# Antibody variants against the Psb28 protein

The site on the photosystem II reaction center Psb28 protein of Synechococcus sp. posed a mixed chemical problem. An arginine-rich strand and loop lay beside nonpolar side chains from a helix, so an antibody Fv had to accommodate charge, exposed backbone and greasy surface together. The structures and binding effects described here, however plausible, were computed rather than measured.

Target sequence: MSKAAIQFFRGVNEPVVPDIRLTRSRDGRTGQATFRFEQPAAIAPETMGDITGMWMVDEEGEMVTREVNGKFVNGTASALEAVYSWKSEQDFERFMRFAQRYADANGLGYSQSQDSDQTEGADNQQA

Starting Fv: VH: QVQLVQSGAEVKKPGASVKVSCKASGYTFTDYFMHWVRQAPGQGLEWVGWIDPESGSTFYAQKFRGRVTMTRDTSISTAYMELSRLRSDDTAVYYCARLLTYYREDYSSDIPWGRGTLVTVSS VL: QAVLTQPPSVSGAPGQRVTISCTGSSSNILILLEIHWYQQLPGTAPKLLIYENKNRASGVPDRFSGSKSGTSASLAITGLQAEDEADYYCQSGDFRTDTVVFGGGTQLTVL

Numbering ran sequentially along each chain, not by an antibody scheme. Each mutant was built on the running best and compared with it. Most also shifted the modelled pose, so explanations remained inferences.

## 1. Light-chain I31W

The I31W mutant was predicted to gain a little affinity. Isoleucine had rested against target I20 and Y102. Tryptophan kept both, reached target P18, A99 and L108, and hydrogen-bonded to the P18 backbone. The larger ring probably covered more of this nonpolar patch, and the mutant became the running best.

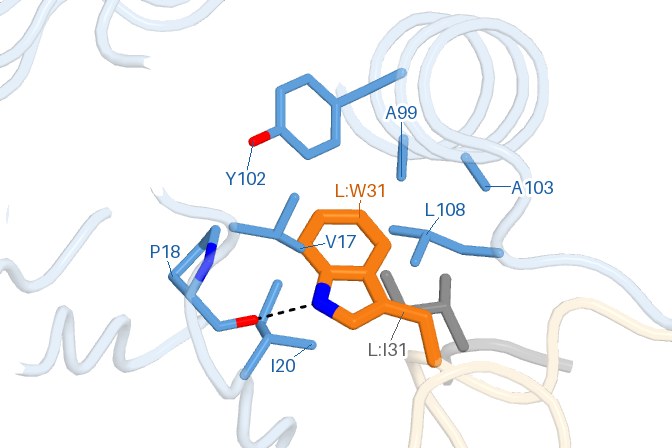
Light-chain I31W near target P18, I20, Y102 and L108, with the old side chain gray, the new one orange and target residues blue. The close-ups each come from a single predicted structure, whose polar contacts are dashed; the discussion ignores those that don't recur across predictions.

## 2. Heavy-chain F33D

For this binder, F33D was computed to be binding-neutral. Packing against target R26 gave way to a salt bridge, while heavy-chain T30 and Y103 lost hydrogen bonds to that arginine. Gains and losses may have cancelled, and the swap was not kept.

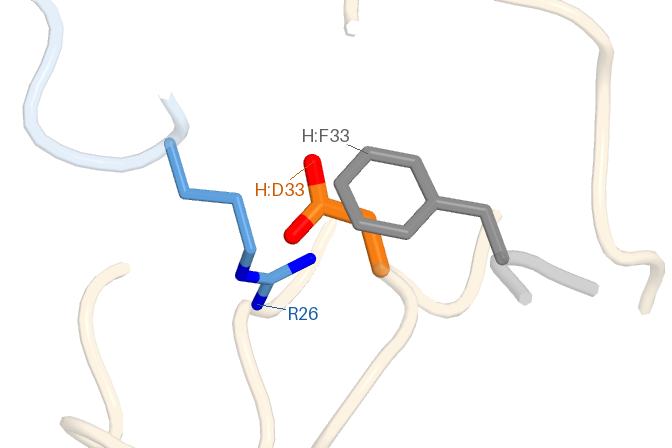
Heavy-chain F33D beside target R26.

## 3. Light-chain I29M/F95D

For the I29M/F95D mutant, the predicted strength of binding shrank. Methionine added target A99 to the existing Q100 contact. Phenylalanine had lain against target L22, T23, R24, W86 and F92, with a backbone hydrogen bond to R24, but aspartate held no lasting contact. Vacating this largely nonpolar spot was the likelier cause, though neither swap was tested alone. Both were dropped.

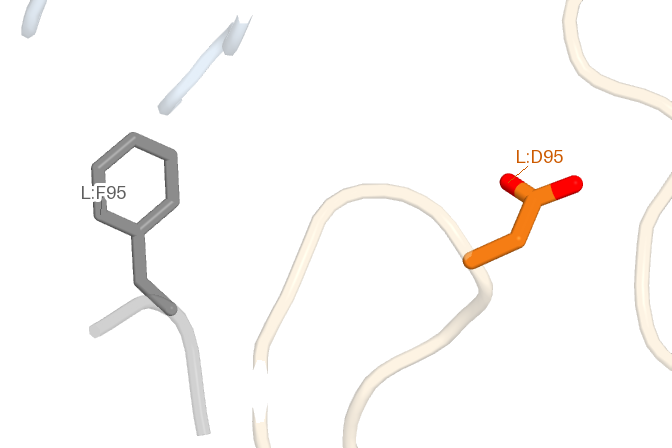
Light-chain F95D, with the old binder overlaid on the new pose and no target residue near enough to draw.

## 4. Light-chain E52Y

With E52Y engineered in, the target was expected to find the binder a looser partner. Glutamate had formed a salt bridge with target R21. Tyrosine offered packing and a hydrogen bond, which apparently could not replace the charge pair. Glutamate stayed.

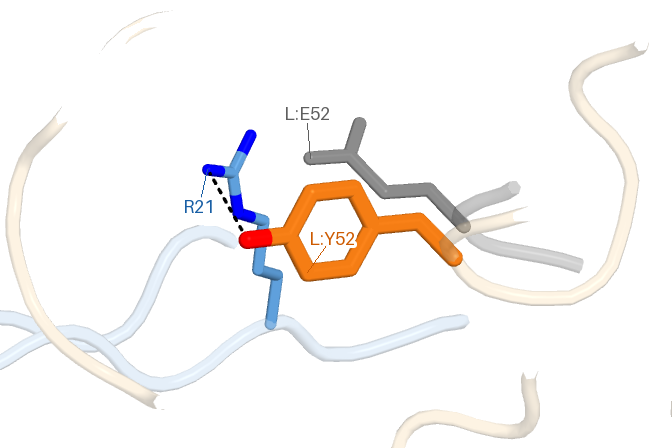
Light-chain E52Y beside target R21.

## 5. Heavy-chain Y103W

The thing to know about Y103W was that it left the modelled binding strength about the same. Tyrosine had touched target S25 and R26 and hydrogen-bonded to R26, whereas tryptophan leaned on R24 and R26 without that bond. One aromatic ring seemed to stand in for the other, and the running best stood.

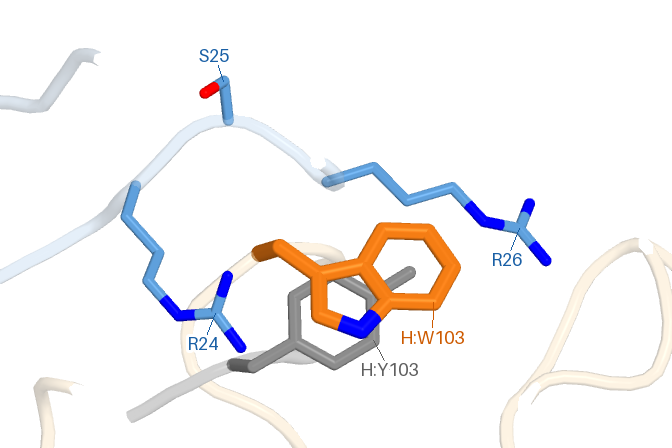
Heavy-chain Y103W with target R24, S25 and R26.

## 6. Heavy-chain Y103E

When Y103E was assessed, the binder underperformed the running best in predicted binding. Glutamate gave up the ring's contacts with target S25 and R26 and only grazed T23 and R24. Despite the nearby arginines, it formed no salt bridge that might have repaid the cost of bringing a charge into the interface. It was discarded.

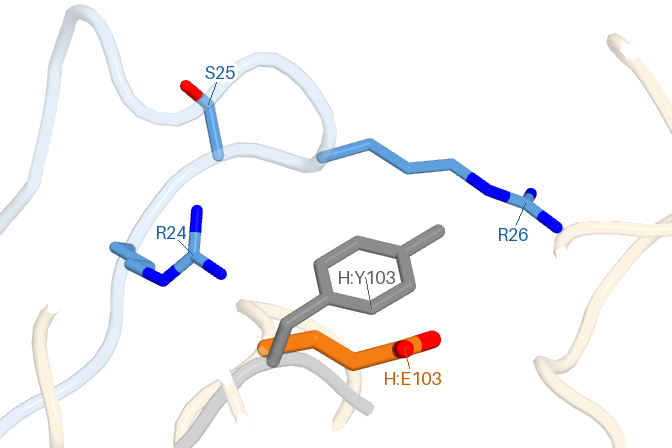
Heavy-chain Y103E with target R24, S25 and R26.

## 7. Heavy-chain Y102H/Y103Q and light-chain L30M/D98Y

The Y102H/Y103Q/L30M/D98Y mutant was predicted to keep the affinity of the running best. Heavy-chain H102 retained the backbone pairing with target R24 and traded packing on target L22 for a hydrogen bond to its backbone. Heavy-chain Q103 made only glancing contact where tyrosine had packed.

Light-chain M30 exchanged contact with target Y110 for a backbone bond to L108. Light-chain Y98 replaced the salt bridge to target R24 with packing and bonds to the R24 and S25 backbone. The new hydrogen bonds may have offset lost packing. None of the swaps was retained.

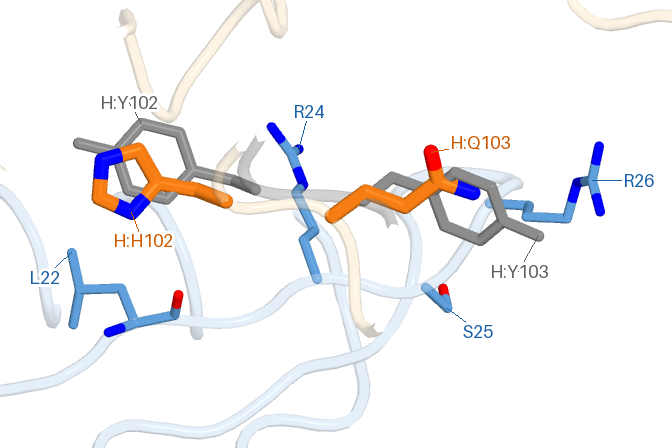
Heavy-chain Y102H/Y103Q with target L22, R24, S25 and R26.

## 8. Light-chain I29V/W31I

For this binder, I29V/W31I was binding-neutral in the prediction. Valine kept target Q100 and added M96 and A99. The restored isoleucine lost target P18 and A99 but held I20, Y102 and L108 and gained A103. Nonpolar contact appeared to have been redistributed, and the running best was unchanged.

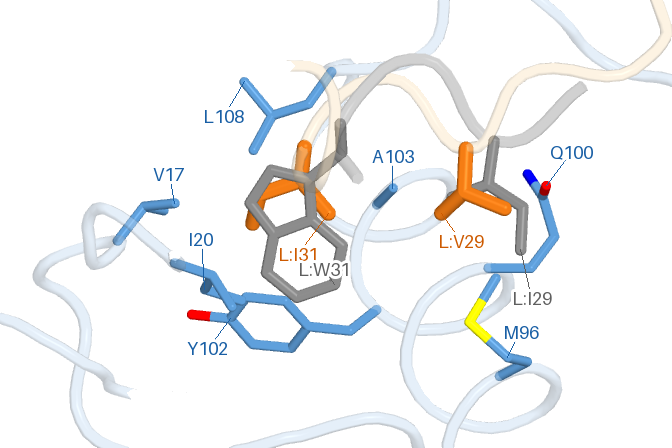
Light-chain I29V/W31I with target I20, M96, Q100, Y102, A103 and L108.

## 9. Light-chain D98N

For the D98N mutant, the computed strength of binding persisted. Asparagine lost aspartate's salt bridge and packing with target R24, while heavy-chain Y102 and R104 made new contacts with that residue. This charge pair therefore looked replaceable, though the swap was not adopted.

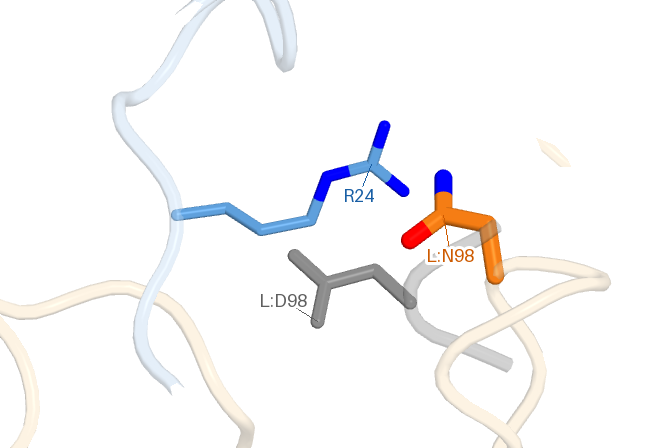
Light-chain D98N beside target R24.

## 10. Light-chain W31I/E34R/F95I/R96S

With W31I/E34R/F95I/R96S built in, the target was expected to find the binder an essentially unchanged partner. Both isoleucines covered less than the rings they replaced, and serine lost the salt bridge to target E93 and packing on F92. Light-chain E34 had paired with target R21. Arginine instead paired with target D19 and bonded to the I20 backbone, while lying against the like-charged R21. These trades seemed to balance, and the set was left behind.

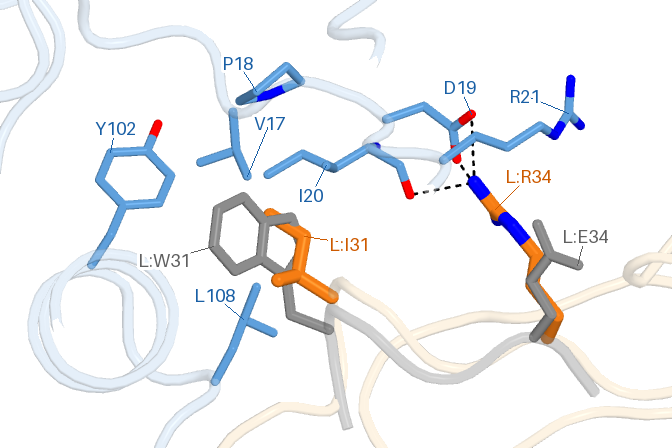
Light-chain W31I/E34R with target D19, I20, R21, Y102 and L108.

## 11. Light-chain F95I

The thing to know about F95I alone was that it left predicted binding much as it was. Isoleucine lost target T23 but preserved packing on L22, R24, W86 and F92, along with the backbone hydrogen bond to R24. A nonpolar side chain apparently sufficed without a ring. The running best stayed in place.

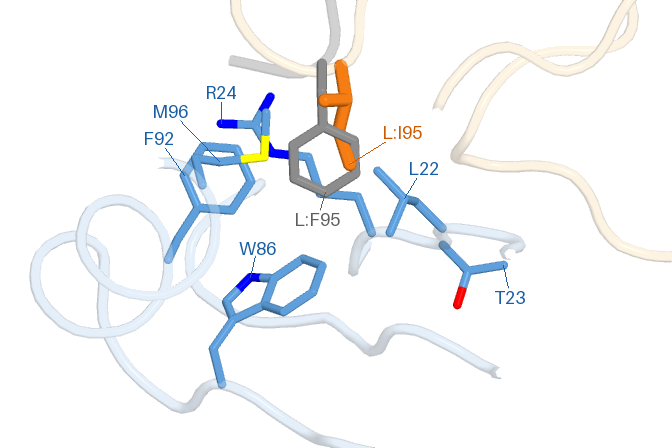
Light-chain F95I among target L22, T23, R24, W86, F92 and M96.

## 12. Light-chain I29T/R96N

On assessment of I29T/R96N, the binder was predicted to perform like the running best. Threonine left target Q100 for A103, Y110 and a hydrogen bond to the L108 backbone. Asparagine surrendered arginine's contacts with target F92 and E93 and merely brushed M96 and Q100. One swap may have compensated for the other, and neither was kept.

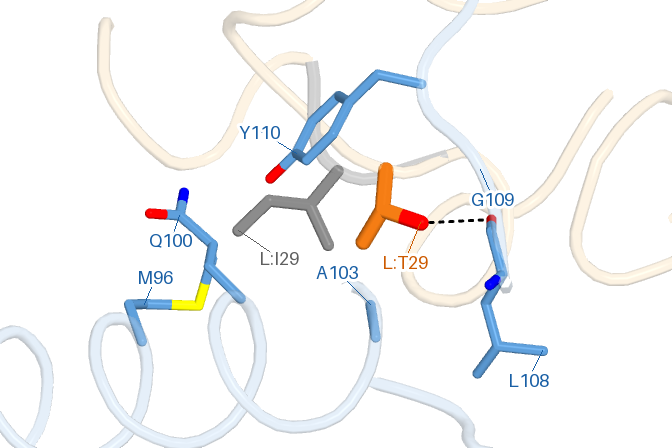
Light-chain I29T with target Q100, A103, L108 and Y110.

## 13. Heavy-chain Y103F

The Y103F mutant was predicted to gain slightly in affinity. Removing the hydroxyl ended the hydrogen bond to target R26, and the ring's packing moved from S25 and R26 to R24 and R26. An aromatic face plausibly suited these arginines, but the contacts did not explain why tryptophan, with the same partners, had brought no gain. Y103F joined light-chain I31W in the running best.

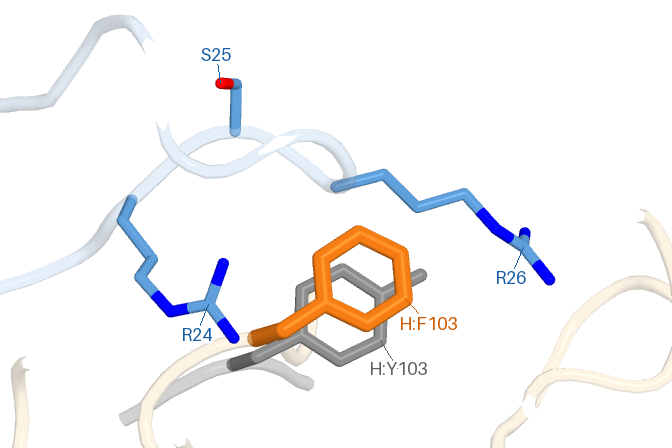
Heavy-chain Y103F with target R24, S25 and R26.

## 14. Heavy-chain S57R and light-chain L30A/W31I/E34R

For this binder, S57R/L30A/W31I/E34R helped modelled binding slightly. Heavy-chain R57 reached target D27 and bonded to the R26 backbone, where serine had made no stable contact. Light-chain A30 lost a faint touch on target L108 and G109, and light-chain I31 drew back to target I20 and Y102.

Light-chain R34 replaced a glutamate that by then scarcely met the target. It formed a salt bridge with target D19 and bonded to the I20 backbone, again close to R21. The added polar contacts may have outweighed the lost packing, but no swap could be credited alone. All were carried forward, undoing I31W.

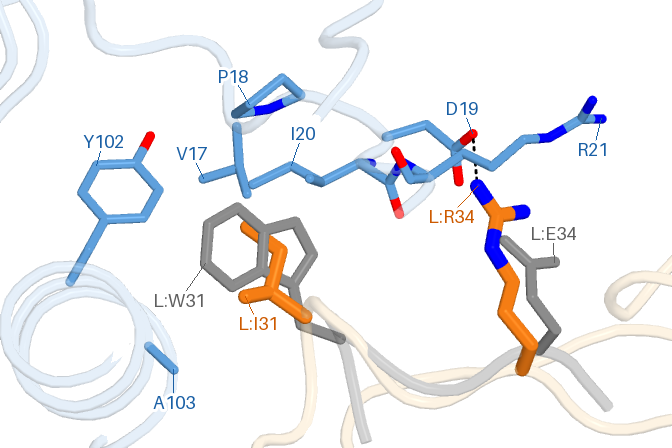
Light-chain W31I/E34R with target D19, I20, R21 and Y102.

## 15. Light-chain N28F/F95I

For the N28F/F95I mutant, the predicted strength of binding grew. Light-chain F28 only skimmed target Q100, where asparagine had had no regular partner. Light-chain I95 kept target L22, F92, M96 and the backbone bond to R24, and added packing on R24. These small changes did not readily explain the gain, especially as F95I had been neutral in an earlier background. The pair entered the running best.

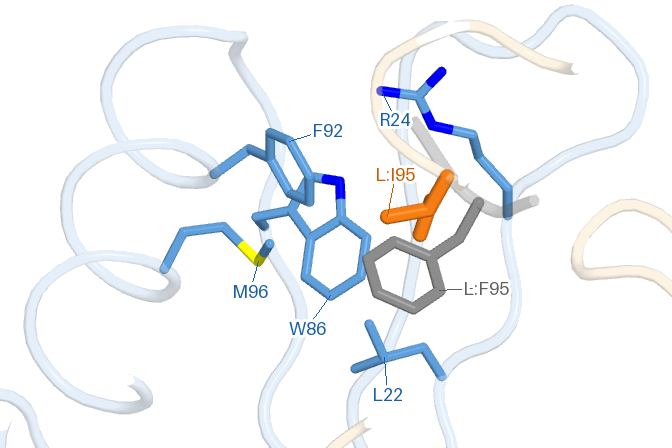
Light-chain F95I among target L22, R24, W86, F92 and M96.

## 16. Light-chain I95M/D98W

With I95M/D98W engineered in, the target was expected to find the binder a looser partner. Methionine gained target T23 and W86 but lost M96. Tryptophan replaced the salt bridge to target R24 with packing on R24 and G28, and light-chain E52 also lost its bridge to target R21. Since D98N had been tolerated, added bulk or the further loss at R21 seemed likelier causes than the missing aspartate alone. Neither swap was kept.

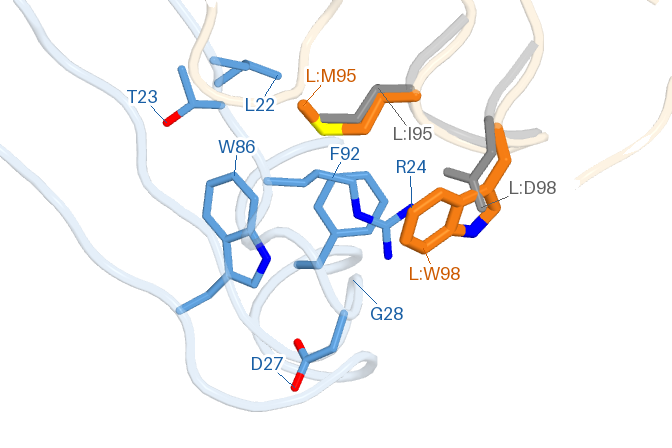
Light-chain I95M/D98W with target L22, T23, R24, G28, W86 and F92.

## The resulting design and the target's preferences

Mutant 15 was the overall best, with far better predicted binding than the start and a confidently modelled interface. It carried heavy-chain S57R/Y103F and light-chain N28F/L30A/E34R/F95I.

Final Fv: VH: QVQLVQSGAEVKKPGASVKVSCKASGYTFTDYFMHWVRQAPGQGLEWVGWIDPESGRTFYAQKFRGRVTMTRDTSISTAYMELSRLRSDDTAVYYCARLLTYFREDYSSDIPWGRGTLVTVSS VL: QAVLTQPPSVSGAPGQRVTISCTGSSSFIAILLRIHWYQQLPGTAPKLLIYENKNRASGVPDRFSGSKSGTSASLAITGLQAEDEADYYCQSGDIRTDTVVFGGGTQLTVL

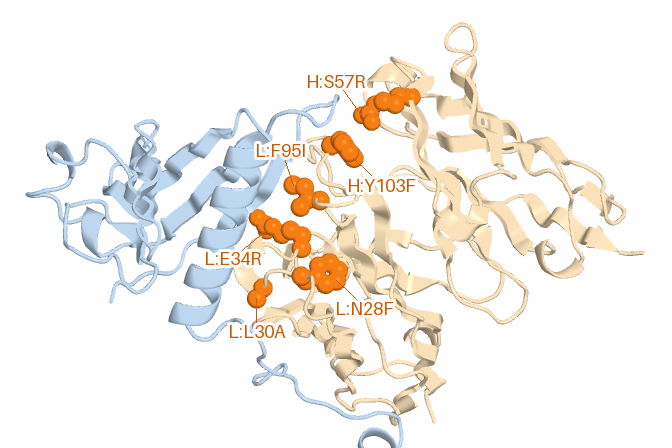
The whole final complex, with the target pale blue, the binder pale orange and side chains that differ from the start as orange spheres.

The predictions favored nonpolar side chains at light-chain 29, 31, 32 and 95, covering the target surface around I20, L22, F92, M96 and Y102. Isoleucine was large enough at light-chain 31 and 95. Phenylalanine had a slight edge at heavy-chain 103, beside the backbone pairing of heavy-chain Y102 with target R24.

Around that core, the favored designs matched target arginines with acids: light-chain E52 for R21, heavy-chain D52 and E54 for R26, and the more dispensable light-chain D98 for R24. Light-chain R34, paired with target D19, was supported only in combination with other swaps, as were heavy-chain R57 and light-chain F28.

The predictions argued against trading light-chain E52 for tyrosine and against replacing the heavy-chain 103 ring with glutamate. On the evidence of paired swaps, they also disfavored aspartate at light-chain 95 and the light-chain M95/W98 combination. Even on this arginine-rich site, an acid seemed a poor substitute for packing unless it could reach a charged partner.